# Tuning a helical minibinder against a response regulator domain

The binder covered a surface made up of one largely nonpolar helix face, an acidic pocket and the loops beside them. That surface belongs to a response regulatory domain-containing protein from the Bacteroidota/Chlorobiota group. All structures and binding effects described here came from computation, not measurement, and may be mistaken.

Target sequence: MGTENNPICLIEDNKAIRKMFGILLNKAGYQIQEFEDGKTAVEWLNSNTAKCIIVDILLPDMNGTEIMTAIRQHPDGDVVPIIAVTGFAHPSDREKYLALGFDDYISKPVDTTTFAKIVIQIIENKLAKK

Starting binder, 93 residues: DDLFQKIMKLGQLLKELQFLFKQDIPPKEFIKKVKKLIKKAEKLLKEIKKEIAGDNEDEAELAADLEAQLNKYDRRLERVEKDFKKFDEEEEQ

The two are predicted to dock like this:
């Protein structure tokens, strides 16, 4: 069982966006482990458990498929919710990321008053499907 | 908070700029797209600066970081425009 205090793993290379997402999720009661690149996040996940993984698709070092593949190789990697977030969602990009196996997809610009609620709902939906 | 929304939106515009500079786009189309995004970002930054008025150090720090990023892209656009003008002039001869 993931403990209720397991952090949300937030992977976002833009400092301002990363800090704002962190603030919003902290206000909702989550602990946050922030990363600015996919590689360091995947390394951290080798020995740590996340309640949820939020990954911005537009990262400079890895694409969303590489990150998801690496996470899913871990023993409980299929259980953890992985949410794709992007500011430039072409309609075909949305379908692409869902077909790649992300548990859900959030398009930007994100309403800062609803973001944490949406994340909560996605986590709950994934857990309920068991 | 309206200010958080504007800071988030400006950060996203800067990510759009970052990825445009990585794409292989024809120079005229590239310059048009980047100019449009920079104008939007400059407008947002002005609004953010008005609202921060010394009340929150964390917000001021984020805004300063966003401004520094925007200034970098503004300077990069100027260089691209200069290089494109040189190239265009050489072809006309």
């Amino acid at each position: 069982m993931g403990t209720e205090n397991n952090p949300i793993c937030l992977i976002e290379d833009n400092k301002a966006i990363r800090k704002m997402f962190g603030i919003l999720l902290n206000k909702a009661g989550y602990q946050i482990q922030e990363f600015e690149d996919g590689k360091t996040a995947v390394e951290w996940l080798n020995s740590n458990t996340a309640k949820c993984i939020i990954v911005d698709i537009l990262l400079p070092d890895m694409n969303g498929t590489e990150i998801m593949t690496a996470i899913r190789q871990h023993p409980d990697g299929d259980v953890v919710p992985i949410i794709a977030v992007t500011g430039f969602a072409h309609p075909s990009d949305r379908e692409k990321y869902l077909a790649l196996g992300f548990d859900d997809y959030i398009s930007k610009p994100v309403d800062t008053t609803t973001f944490a609620k949406i994340v909560i709902q996605i986590i709950e939906n994934k857990l309920a499907k068991k | 908070d309206d200010l958080f929304q504007k800071i988030m939106k400006l950060g996203q515009l800067l990510k759009e700029l970052q990825f445009l500079f990585k794409q292989d786009i024809p120079p005229k189309e590239f310059i048009k797209k980047v100019k449009k995004l920079i104008k939007k970002a400059e407008k947002l930054l002005k609004e953010i600066k008005k609202e921060i008025a010394g009340d929150n150090e964390d917000e001021a720090e984020l805004a300063a970081d966003l401004e520094a990023q925007l200034n970098k892209y503004d300077r990069r656009l100027e260089r691209v425009e200069k290089d494109f003008k040189k190239f265009d002039e050489e072809e006309e001869q």

The binder's first helix ran from the target's Met20, Ile23 and Leu24 to the pocket formed by Glu12, Asp13 and Asp56, which held binder Lys15. Its third helix lay against the target's Asn14, Ala16 and Lys19. Each mutant was built on the running best and compared with it, and every mutated position was the binder's.

## Along the first helix

The first mutant, Gln5 to His, came out behind in the prediction. Gln5 had hydrogen-bonded to the backbone of target Val110 and Thr112 and to the Thr112 side chain. With histidine, the binder could not be placed reliably. A shorter, stiffer side chain probably could not reproduce the bonds made by glutamine's amide.

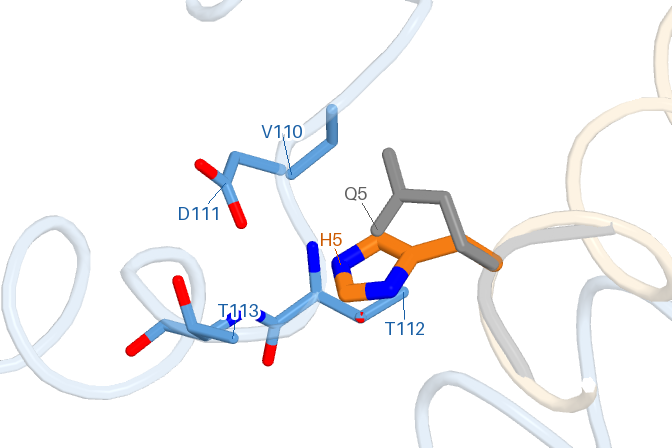
Gln5 to His, laid onto the earlier pose near target Val110 and Thr112, with the old side chain gray, the new one orange and target residues blue. Each close-up shows one of several predicted models, with close polar atoms joined by dashes; the text counts only contacts that most of the models share.

Combining Phe19 to His, Glu47 to Lys and Glu91 to Ser left predicted affinity about the same. Phe19 had rested on target Leu58, which histidine only grazed, while binder Lys9 picked up target Pro109. Positions 47 and 91 had no lasting target contact before or after. The Leu58 contact may have been modest in value, though the other changes could have masked a cost.

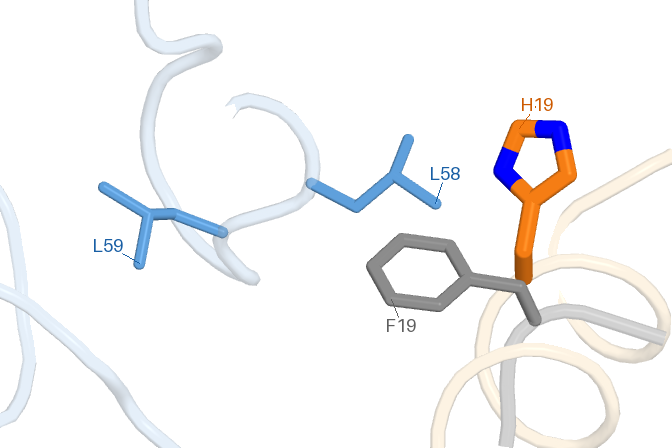
Phe19 to His beside target Leu58 and Leu59.

Glu16 to Gln also made no real difference in silico. Glutamine lost the contact that glutamate had made with target Phe88, and binder Ile7 left target Met20. Meanwhile binder Met8 gained the target's Pro109 and Val110, and Lys9 gained Pro109, so gains and losses may have cancelled.

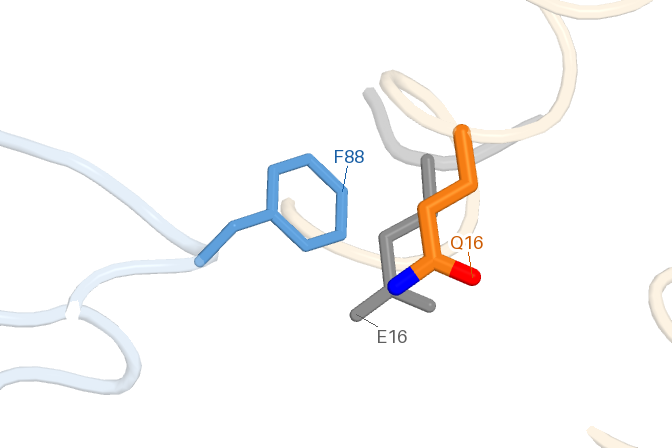
Glu16 to Gln beside target Phe88.

With Ile7 to Phe, the prediction was essentially level. Both side chains lay against target Met20, and the larger ring found no additional partner. The starting design remained the running best.

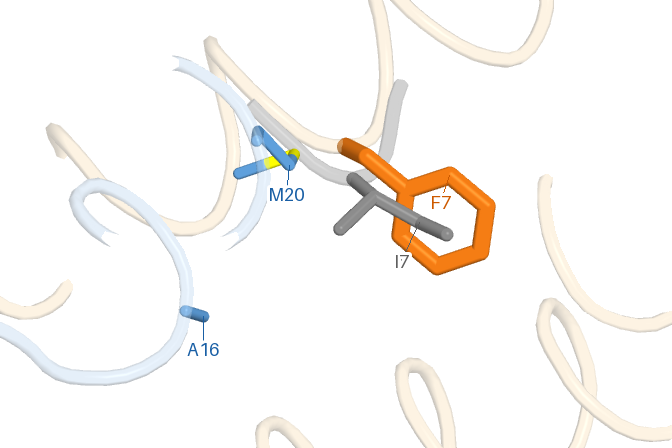
Ile7 to Phe near target Ala16 and Met20.

## Around the target's Asn14 and Ile17

Gly11 to Ser was predicted to destabilize the complex. Glycine had only brushed the target's Asn14 and Ile17, yet the serine mutant had no dependable binding orientation. A glycine with few contacts can still matter by letting two helices approach closely, and serine may have crowded that gap.

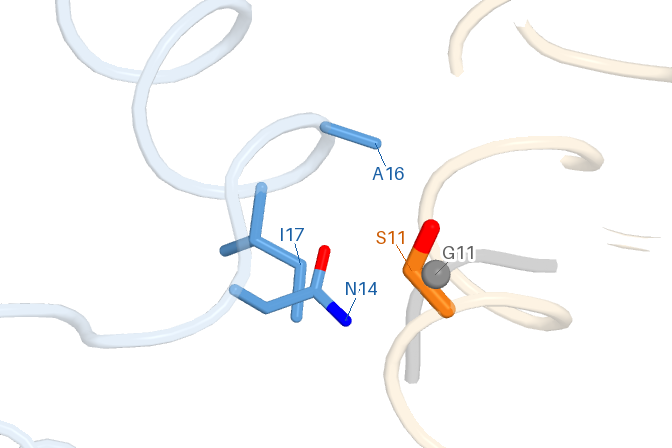
Gly11 to Ser facing target Asn14, Ala16 and Ile17.

Predicted affinity decreased with Gln69 to Ser. From the third helix, Gln69 had hydrogen-bonded to target Asn14, and after the mutation the placement became uncertain. Serine can also form hydrogen bonds, but it was probably too short to span this distance.

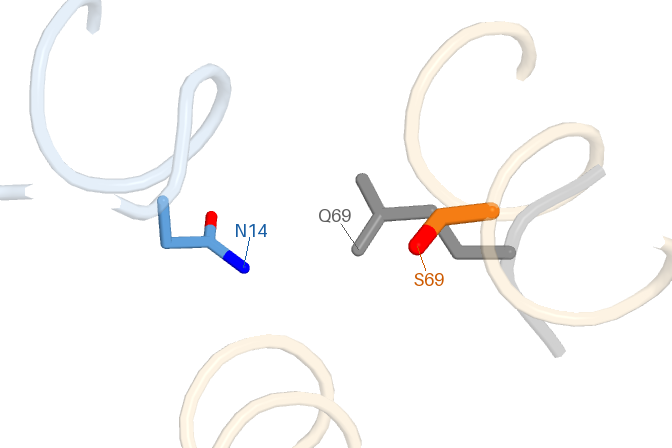
Gln69 to Ser opposite target Asn14.

The mutant carrying Phe4 to Asp, Gly11 to Thr and Gln12 to Ala underperformed badly in silico. No trustworthy complex emerged. Phe4 had covered the target's Met20, Ile23 and Leu24, a greasy patch ill suited to a carboxylate. Threonine added a branched side chain at position 11, and alanine could not keep Gln12's hydrogen bond to target Lys108. The blame could not be divided among them.

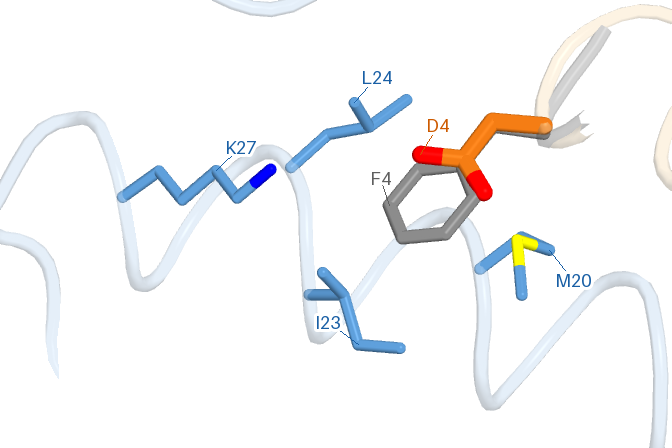
Phe4 to Asp, laid onto the earlier pose against target Met20, Ile23, Leu24 and Lys27.

## The Lys108 loop and the Met20 patch

Gln12 to Thr came out far ahead in the prediction and became the running best. Glutamine had contacted the target's Gly87 and Lys108, hydrogen-bonding to the latter. Threonine gave up that bond and nestled against Lys108 and Pro109. Binder Met8 also gained target Val110, and binder Glu61 formed a salt bridge with target Lys15. The compact side chain may have let the helix settle better against the loop, which would be worth more than one hydrogen bond.

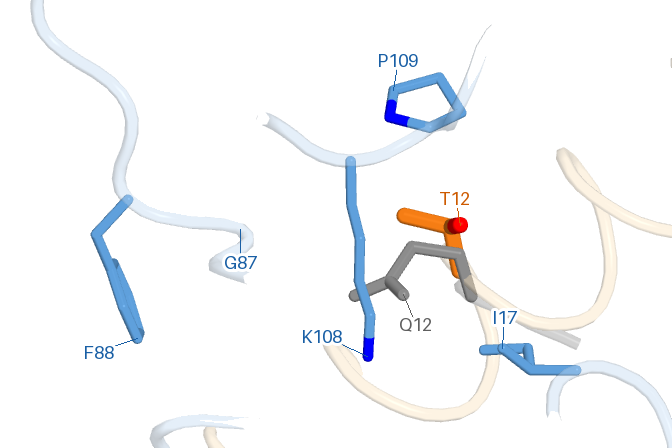
Gln12 to Thr among target Ile17, Gly87, Phe88, Lys108 and Pro109.

Predicted affinity fell sharply with Met8 to Arg. Methionine had sat among the target's Ile17, Met20, Phe21, Val110 and Thr112, whereas the arginine mutant could not be docked with any certainty. The likely cause was the cost of burying a charge in a mostly nonpolar hollow.

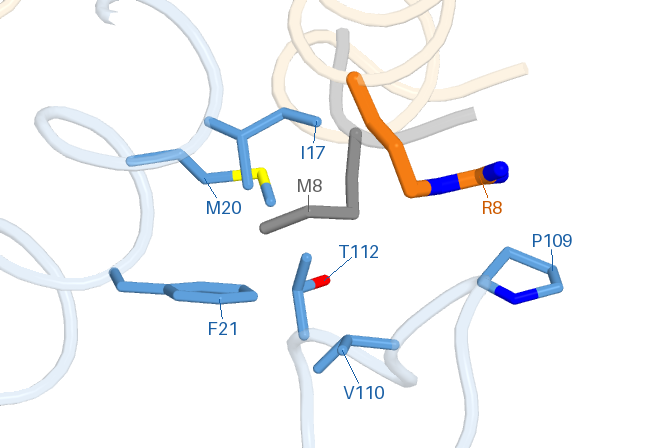
Met8 to Arg among target Ile17, Met20, Phe21, Pro109, Val110 and Thr112.

Ile7 to Leu strongly outperformed the running best in silico and replaced it. Leucine touched target Met20 just as isoleucine had, so the local contact did not explain the gain. Elsewhere, binder Lys15, Asp58 and Leu62 gained contacts with target Ile17, Ile23 and Met20 respectively, while binder Met8 lost Ile17 and Glu61 lost its salt bridge. Since phenylalanine had changed little here, leucine's particular shape may have helped both helices seat themselves.

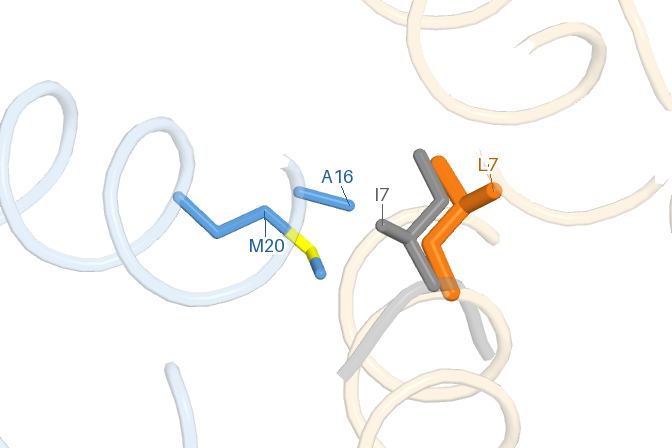
Ile7 to Leu near target Ala16 and Met20.

## Polar edges and the nonpolar center

Together, Asp2 to Ile, Phe19 to His and Asp65 to Phe were predicted to destabilize the complex severely. Asp2 had had no regular partner, Phe19 had leaned on target Leu58, and Asp65 had skimmed the target's Lys15 and Ala16. The mutant's position on the target was unresolved. Because His19 had been tolerated in an earlier combination, a bulky ring at position 65 was a plausible culprit, but it was never tested alone.

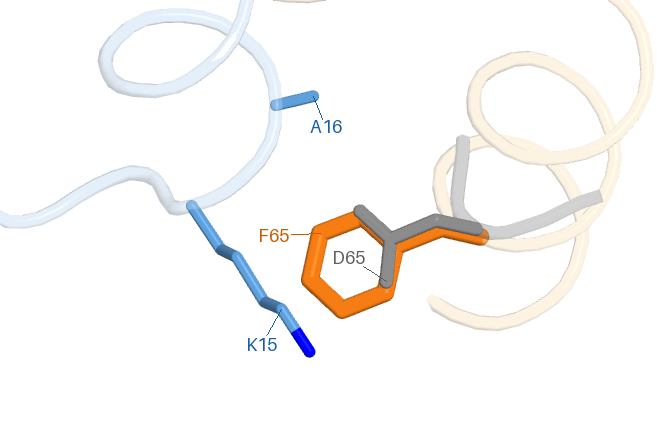
Asp65 to Phe beside target Lys15 and Ala16.

Gln18 to Lys neither gained nor lost appreciably in the prediction. A hydrogen bond to target Asp13 became a salt bridge with the same residue. Charged groups pay to shed water, which may be why the new pairing offered no net advantage.

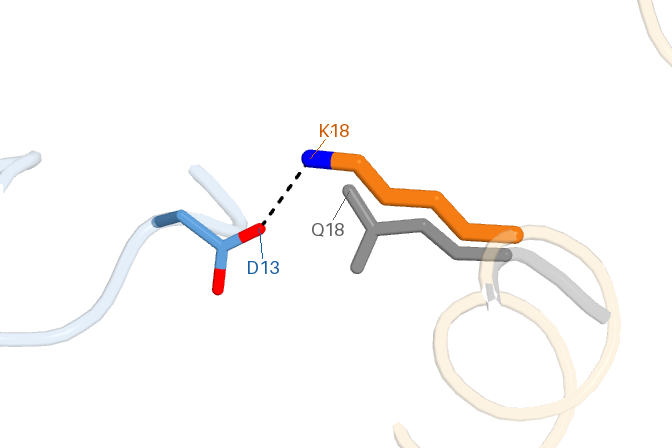
Gln18 to Lys beside target Asp13.

A mutant with Gln5 to Glu, Met8 to Lys and Asp58 to Asn came out far behind in the prediction. It had no well-defined bound arrangement. Glutamate lacked the amide donor that Gln5 could offer the target's Val110 and Thr112, lysine put a charge where Met8 had met target Met20 and Phe21, and asparagine could not retain Asp58's salt bridge to target Lys19. The result echoed the earlier losses at positions 5 and 8 without isolating either.

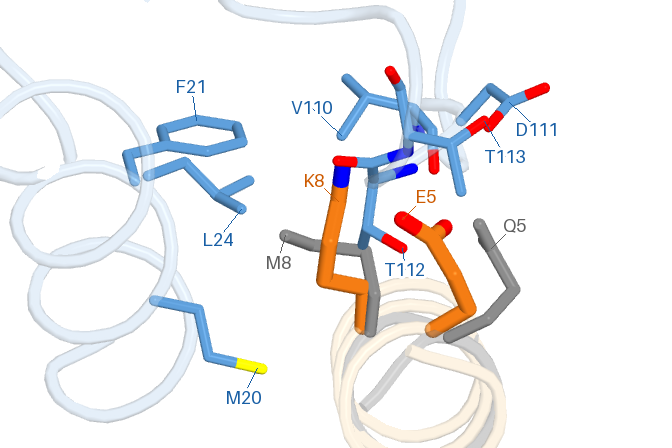
Met8 to Lys and Gln5 to Glu, laid onto the earlier pose near target Met20, Phe21, Leu24, Val110 and Thr112.

## Contacts along the target's helix and near Pro60

Gly11 to Met caused a large decrease in predicted affinity. Where glycine had lightly touched the target's Asn14 and Ile17, methionine left the docking in doubt. With both a small polar and a long nonpolar side chain faring poorly, lack of room was the simplest explanation.

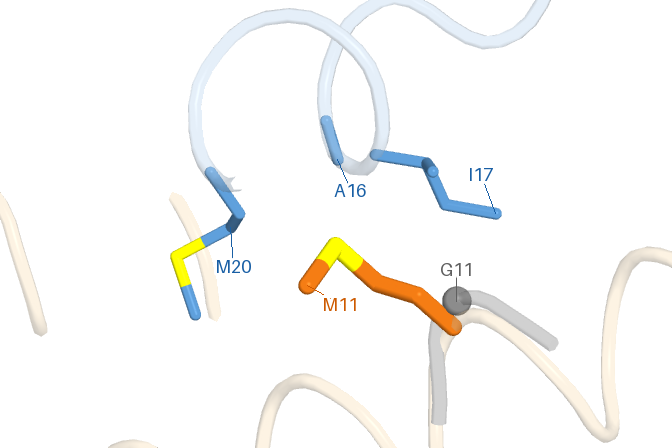
Gly11 to Met facing target Ala16, Ile17 and Met20.

Predicted affinity increased with Leu14 to Met, Glu29 to Lys and Leu62 to Ile, and all three were carried forward. Position 14 still just grazed target Asn14, and position 29 stayed out of contact. Ile62 kept the target's Lys19 and Met20 but let go of Ala16. Nearby, binder Asp58 and Glu61 gained packing on target Lys19, and Asp65 on target Lys15. That suggested a better-seated third helix, although no single mutation could be credited.

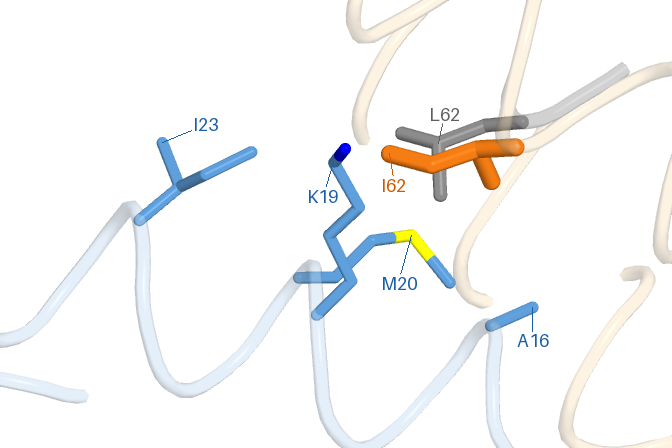
Leu62 to Ile against target Ala16, Lys19, Met20 and Ile23.

Gly11 to Ala, Gln18 to Arg and Glu92 to Asp jointly underperformed in silico. Alanine pressed on target Ile17, and arginine replaced the hydrogen bond to target Asp13 with a salt bridge while also reaching Pro60. Position 92 remained uninvolved, and binder Glu61 lost its packing on target Lys19. Crowding at position 11 would fit the other results there, but this mutant could not establish it.

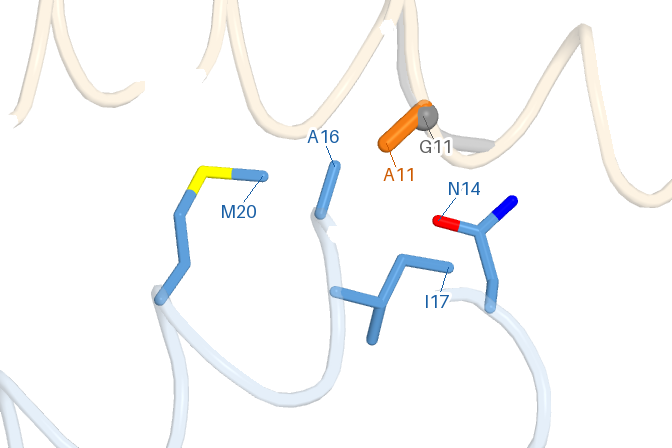
Gly11 to Ala facing target Asn14, Ala16, Ile17 and Met20.

Lys22 to Ser left the predicted stability of the complex about unchanged and was not kept. Lysine had made only glancing contact with the target's Leu58, Leu59 and Pro60, and serine made none that lasted, so little seemed to depend on it.

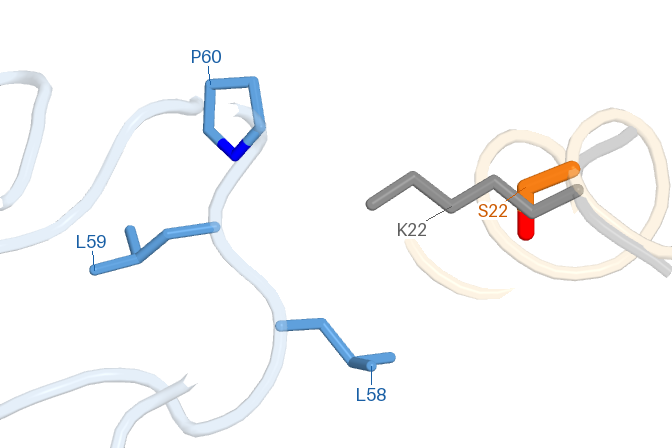
Lys22 to Ser near target Leu58, Leu59 and Pro60.

## The whole interface

The best design overall carried Ile7 to Leu, Gln12 to Thr, Leu14 to Met, Glu29 to Lys and Leu62 to Ile. It came out far ahead of the start in the prediction, with a confidently modelled interface.

Final binder: DDLFQKLMKLGTLMKELQFLFKQDIPPKKFIKKVKKLIKKAEKLLKEIKKEIAGDNEDEAEIAADLEAQLNKYDRRLERVEKDFKKFDEEEEQ

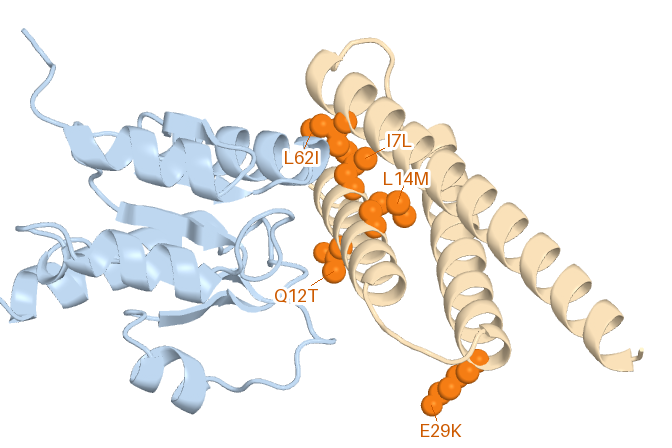
The final complex, with the target pale blue, the binder pale orange and the side chains that differ from the start as orange spheres.

The predictions favored a nonpolar center, with binder Phe4, Leu7 and Met8 around target Met20, and a compact Thr12 against the target's Lys108 and Pro109. They also favored glycine at position 11 and long amides at positions 5 and 69, reaching the target's Val110–Thr112 loop and Asn14 respectively. Binder Lys15 stayed paired with the target's Glu12, Asp13 and Asp56, although no mutant tested it. On the third helix, the best model had Ile62 on the target's Lys19 and Met20, with acidic Asp58 and Glu61 pairing with that lysine.

Binder positions 16, 18 and 22 tolerated the single swaps tried, and a salt bridge from position 18 brought no predicted gain. What the predictions argued against was a charge at position 8, added bulk at position 11, and shorter replacements for Gln5 or Gln69. Aspartate at position 4 and phenylalanine at position 65 were also suspect, though both appeared only in combinations.